Mutational analysis of a nanobody designed against a cytochrome c oxidase assembly factor

The nanobody covered a largely helical surface of the cytochrome c oxidase assembly factor 6 homolog from Mercenaria mercenaria, where exposed leucines lay among charged residues, next to a short polar loop.

Target sequence: MQKSEEAQVSTMSAPPNKQERQKCYVARDAHFKCLEEHNDDIYKCTATLAEFEKNCPKMWVKHFERTRERLLLDKLRQQGRAASNS

Starting nanobody: QVQLVESGGGLVQPGGSLRLSCVDSRSEVSYNYANWYRQAPGKERELVAALIGPGRTYYADSVKGRFTISRDNAKNTVYLQMRDLKPEDTAVYYCNLYPYRSDRSSPWGQGTQVTVSS

Structure prediction before any mutation:
Amino acid sequence: MQKSEEAQVSTMSAPPNKQERQKCYVARDAHFKCLEEHNDDIYKCTATLAEFEKNCPKMWVKHFERTRERLLLDKLRQQGRAASNS
Amino acid sequence: QVQLVESGGGLVQPGGSLRLSCVDSRSEVSYNYANWYRQAPGKERELVAALIGPGRTYYADSVKGRFTISRDNAKNTVYLQMRDLKPEDTAVYYCNLYPYRSDRSSPWGQGTQVTVSS
Repeated sequence: MQKSEEAQVSTMSAPPNKQERQKCYVARDAHFKCLEEHNDDIYKCTATLAEFEKNCPKMWVKHFERTRERLLLDKLRQQGRAASNS
Repeated sequence: QVQLVESGGGLVQPGGSLRLSCVDSRSEVSYNYANWYRQAPGKERELVAALIGPGRTYYADSVKGRFTISRDNAKNTVYLQMRDLKPEDTAVYYCNLYPYRSDRSSPWGQGTQVTVSS
């Protein structure tokens, strides 16, 4: 029987308390700032990625990454609409 | 700062293929952001494909499975490989870079015309 990393991640987390959430948000923001400063070159942001994954539940990391992606797509669509109006 | 030039458009029959190129002739920075838009007459400039994060891509529903965005960092070139082209793909195609640290996007280039006609 093969163990899956997804199964282990989904069974490990209790919801974070306030202090744990705060550490998670700080690490998240630092990592996303690093990505923005380096044009999403992940190899320049491995230290902030490690802190992000260390301080946040795995499912929250996935959620924050998908949320970031959705927000970026919204901005890109807005740029196309703005170009159409000029 | 950034100067992007689109090329590779042309006239093709339905079912044909084209590969568009977007070259940053002044690039001093490796980047993971690249976006392709298209604009048909009288329509909005719409996002068609994008590189939007570590190993992440976006495609509009109308082009999924037919278009592929890719990048060659050694040449500072972004590509849009278009296959199984249809008359509704007729448009001017634009690339763009989305810089987080600017109040403005990169300037739009002149684009490259793609015409798909039977």

All structures and binding changes were computed from models of each variant's interface, and none was measured. Numbering is sequential along each chain.

Initially, binder Asn32 and Tyr33 in CDR1 met the target loop at Asn39 and Asp40. CDR2 faced target Glu69, Leu73 and Arg77, CDR3 residue Tyr100 lay against target Glu36 and Leu72, and the framework covered the target helix from Leu76 to Ser84. Each variant was made from, and compared with, the reference: the best design so far, at first the starting nanobody. All mutations were in the binder.

Variant P54R/Y58S/Y98E had lower predicted affinity than the reference. In CDR2, Arg54 exchanged proline's packing against target Ile42 for a salt bridge to Glu65, while Ser58 lost the hydrogen bond to target Arg77. Position 98 had no stable partner before or after. The new ion pair apparently did not offset the losses.

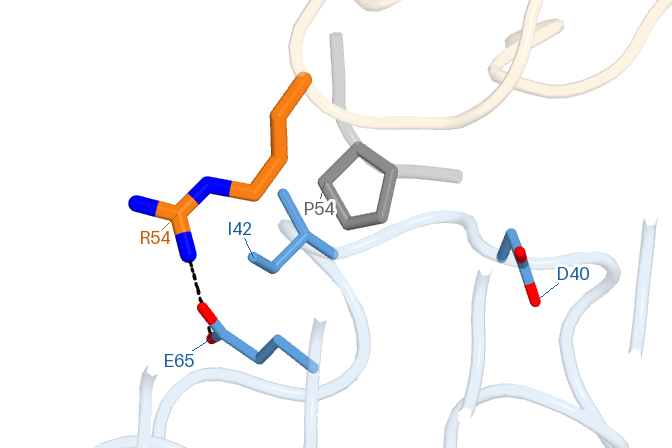
P54R near target Asp40, Ile42 and Glu65, with the old side chain gray, the new one orange and target residues blue. The close-ups each come from a single predicted structure, whose polar contacts are dashed; the discussion ignores those that don't recur across predictions.

N35E/P54L was predicted to reduce affinity sharply, and no reliable binding pose emerged. Binder Asn35 had rested on target Leu76, and Pro54 on target Ile42. A carboxylate beside leucine may be costly to desolvate, although neither mutation was tested alone.

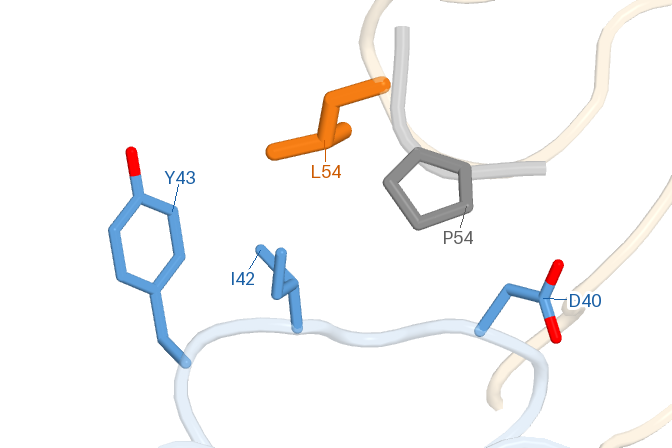
P54L overlaid on the reference pose, near target Asp40, Ile42 and Tyr43.

With R56Y/Y100Q, the modelled interaction was essentially undisturbed. Tyr56 packed against target Glu69 in place of a salt bridge, whereas Gln100 left target Glu36 and hydrogen-bonded to Asp40 and Arg68. These changes may have balanced each other.

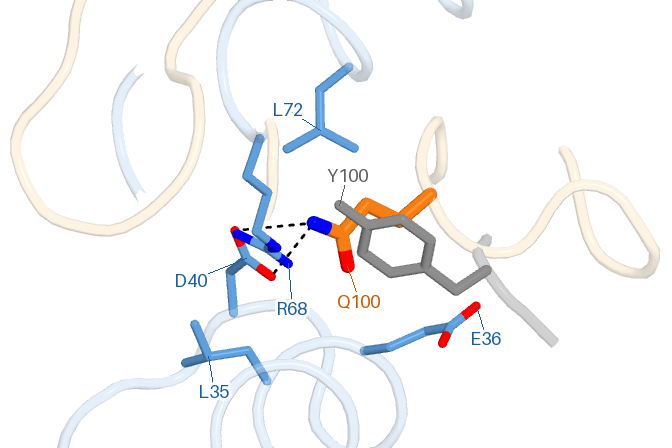
Y100Q among target Glu36, Asp40, Arg68 and Leu72.

Y31R/N32E/Y100S made little difference to predicted complex formation. Position 31 remained peripheral, Glu32 lost the hydrogen bond to the target Asn39 backbone, and Ser100 gave up tyrosine's packing. The contacts did not explain this tolerance.

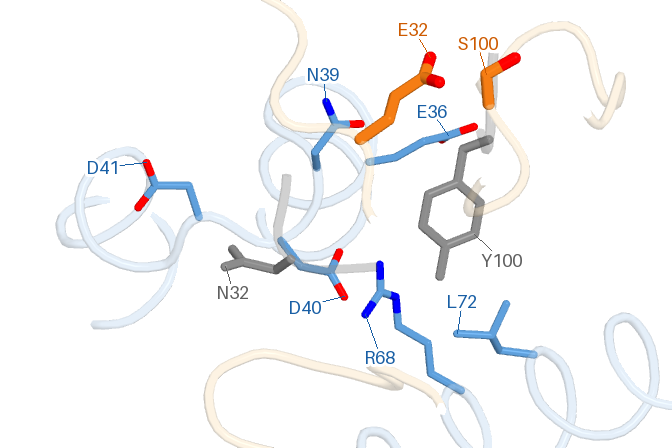
Y100S and N32E near target Glu36, Asn39, Asp40 and Leu72.

Computed binding held steady with N35M/T57Y/Y58W. Met35 still lay on target Leu76, Tyr57 found no lasting partner, and Trp58 kept target Leu73 but lost the bond to Arg77. New CDR3 hydrogen bonds to target Lys75 and Gln79 may have compensated.

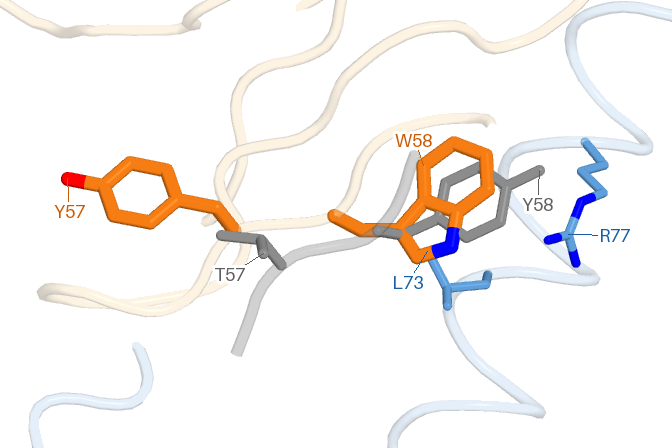
Y58W and T57Y with target Leu73 and Arg77.

T57S/Y58L/Y100G was a predicted impairment. Position 57 stayed unengaged, Leu58 could not hydrogen-bond to target Arg77, and Gly100 had no side chain to cover target Glu36 and Leu72. CDR1 also lost hydrogen bonds to target Asn39 and Asp40, suggesting a wider loosening.

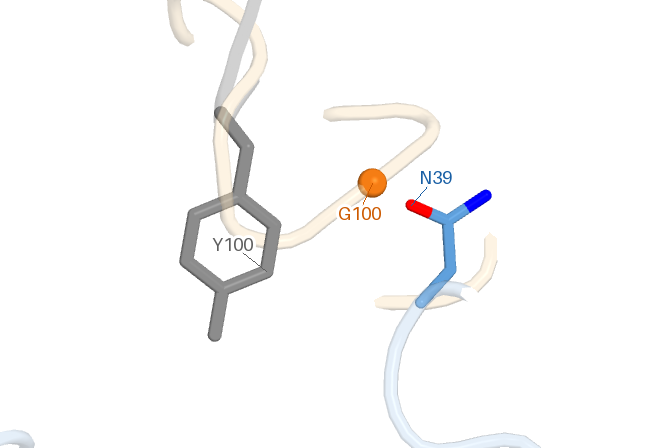
Y100G near target Asn39, with the reference binder overlaid on the variant's pose.

Variant R56T/Y58A/S105P had a predicted affinity similar to the reference. Thr56 held target Glu69 through a hydrogen bond instead of a salt bridge, Ala58 retained target Leu73 without Arg77, and Pro105 in CDR3 gained packing against target Gln79. Neither long CDR2 side chain therefore seemed indispensable.

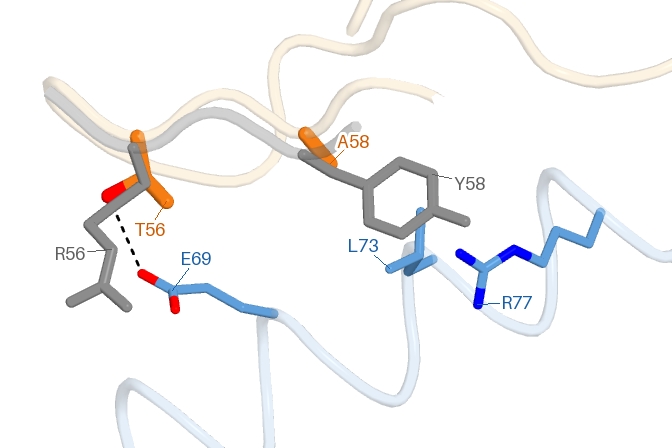
R56T and Y58A beside target Glu69, Leu73 and Arg77.

I52E/Y98W was expected to reduce affinity greatly, and the complex could not be modelled with confidence. Binder Ile52 had packed against target Glu69 and Leu73, so glutamate there would plausibly face both a like charge and a nonpolar neighbor. Added bulk at the previously unengaged position 98 could also have contributed.

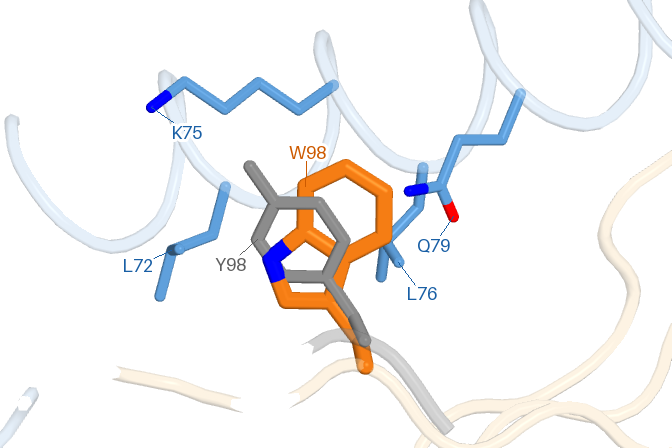
Y98W overlaid on the reference pose, near target Leu72, Lys75, Leu76 and Gln79.

S30G/Y33F/I52P left the modelled interaction about as strong. Gly30 gave up only a glancing contact, and nonpolar Pro52 kept isoleucine's partners. Phe33 still packed against the target loop but, lacking a hydroxyl, lost the hydrogen bonds to target Asp40 and Arg68.

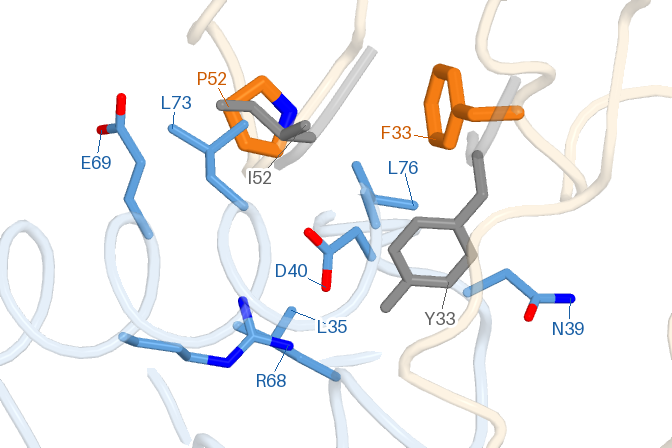
Y33F and I52P near target Asn39, Asp40, Arg68, Glu69 and Leu73.

Y31I/N32T/N35G had no clear consequence for predicted complex formation. Ile31 lost a marginal contact, while Thr32 preserved the hydrogen bond to the target Asn39 backbone. Gly35 no longer reached target Leu76, a loss perhaps offset by binder Pro99 settling against target Leu72.

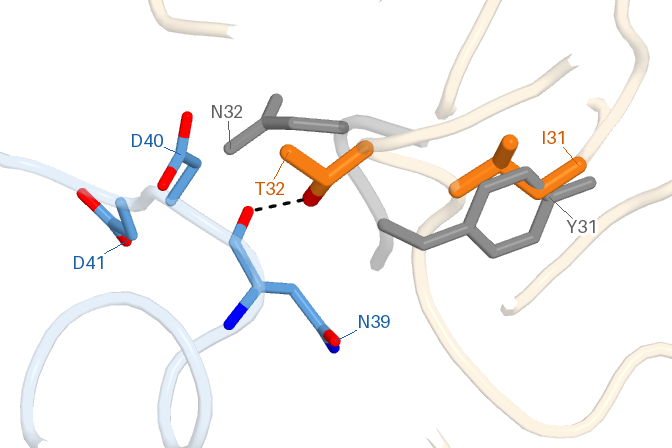
N32T and Y31I beside target Asn39, Asp40 and Asp41.

Computed binding improved with N32S/P99S, which became the reference. Ser32 surrendered asparagine's hydrogen bond and, like Ser99 in place of an unengaged proline, only grazed target Asn39. However, the binder Tyr31 backbone now bonded to that residue, and binder Tyr98 packed against target Leu72. The benefit may thus have come indirectly, through repositioned loops.

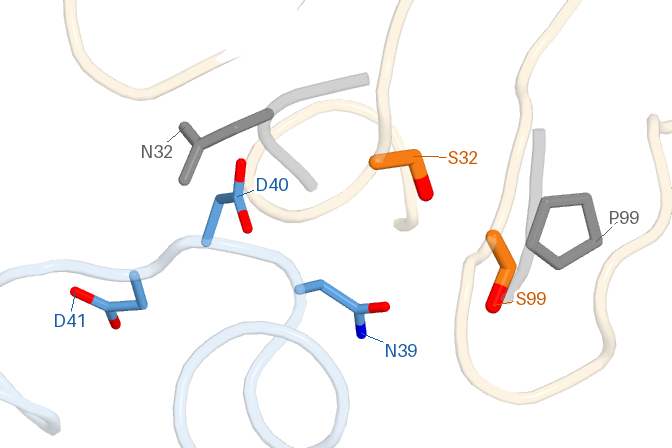
N32S and P99S near target Asn39, Asp40 and Asp41.

Y33R/R56Y was predicted to impair binding. Arg33 formed a salt bridge with target Asp40 but lost tyrosine's hydrogen bond to target Arg68, and Tyr56 forfeited the salt bridge to target Glu69. Hydrogen bonds to target Asn39 and Lys75 also disappeared, so the losses probably outweighed the new charge pair.

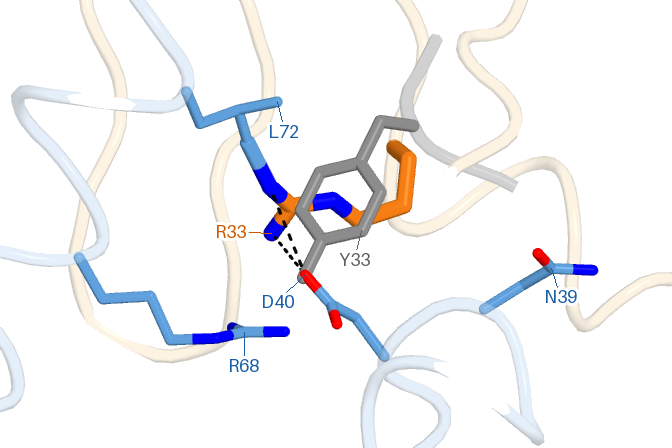
Y33R among target Asn39, Asp40, Arg68 and Leu72.

Variant Y33S/Y58M/Y100R had higher predicted affinity and became the reference. Ser33 withdrew from target Asp40, which formed a salt bridge with binder Arg100. This arginine retained tyrosine's packing against target Glu36, Leu72 and the like-charged Arg68, and both its backbone and binder Ser30 bonded to target Asn39. Met58 kept target Leu73 but not Arg77. Shortening residue 33 may have made room for the arginine, although the individual effects were not separated.

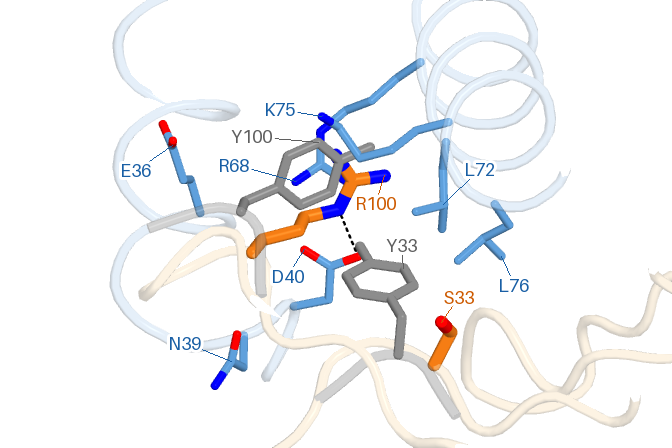
Y100R and Y33S near target Glu36, Asn39, Asp40, Arg68 and Leu72.

S32H/M58W was predicted to reduce affinity. Binder Ser32, which by now hydrogen-bonded to target Asn39, gave way to a histidine bonded to the target Glu36 backbone. Trp58 stayed on target Leu73. CDR3 lost backbone hydrogen bonds to target Asn39 and Glu36, suggesting that the larger histidine competed for this site.

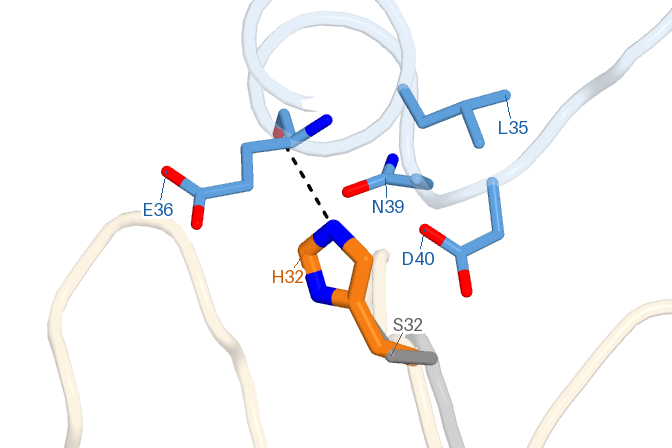
S32H beside target Leu35, Glu36, Asn39 and Asp40.

With A34L/M58Y/S105A, the modelled interaction was little changed. Position 34 remained without a stable contact, Tyr58 restored the hydrogen bond to target Arg77, and Ala105 lost serine's bond to target Gln79, possibly an even exchange.

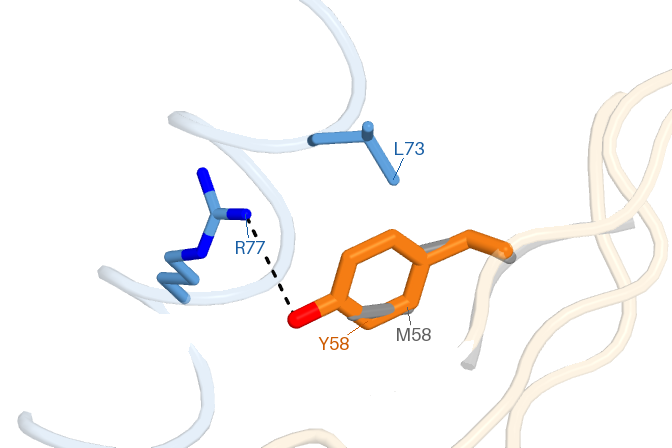
M58Y beside target Leu73 and Arg77.

N35Y/R100W brought a large loss in predicted complex formation. Both aromatic residues kept their predecessors' packing partners, but Trp100 replaced the salt bridge to target Asp40 with a hydrogen bond. Binder residues 30, 32 and 100 each lost a bond to target Asn39, perhaps because the bulky rings displaced the loops.

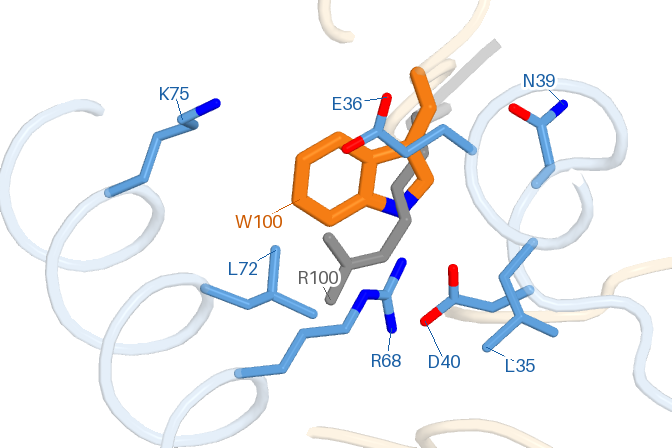
R100W among target Glu36, Asn39, Asp40, Arg68 and Leu72.

Computed binding worsened with R56Y/N96H/R100S. His96 packed more closely against target Gln79, and Ser100 hydrogen-bonded to target Glu36 and Asn39. These contacts apparently could not replace the arginines' salt bridges to target Glu69 and Asp40, or the packing against target Leu72.

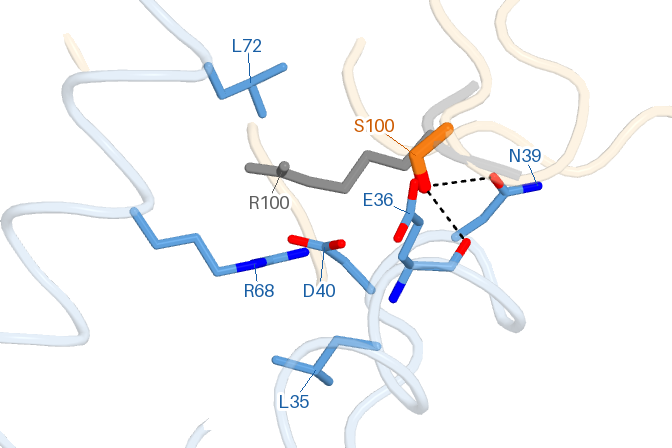
R100S near target Glu36, Asn39, Asp40, Arg68 and Leu72.

The best design carried N32S, Y33S, Y58M, P99S and Y100R. It had a confidently modelled interface and far better predicted binding than the starting nanobody.

Final nanobody: QVQLVESGGGLVQPGGSLRLSCVDSRSEVSYSSANWYRQAPGKERELVAALIGPGRTMYADSVKGRFTISRDNAKNTVYLQMRDLKPEDTAVYYCNLYSRRSDRSSPWGQGTQVTVSS

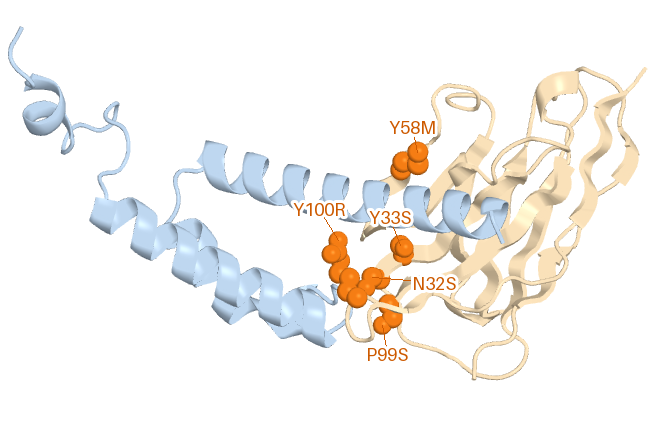
The final complex, with the target pale blue, the binder pale orange and side chains that differ from the start as orange spheres.

Overall, the predictions favored polar contacts at the target loop and nonpolar cover over its leucines, although combined mutations left each assignment tentative. At the loop, they favored small hydrogen-bonding residues (binder Ser30, Ser32 and Ser99) around target Asn39, and a long cationic Arg100, accompanied by a small residue 33, for target Asp40. Binder Leu47, Ile52, Met58 and Tyr98 covered target Leu72, Leu73 and Leu76, with no evident need for a hydrogen bond from position 58. Binder Arg56 and Asp103 paired with target Glu69 and Lys75, though threonine was tolerated at 56. Framework Tyr37, Glu44, Arg45 and Trp108 completed the interface but were never varied. The predictions disfavored variants with glutamate at binder position 35 or 52, a replacement for Pro54 or, once the loop network had formed, added bulk at 32 or 35 or removal of Arg100.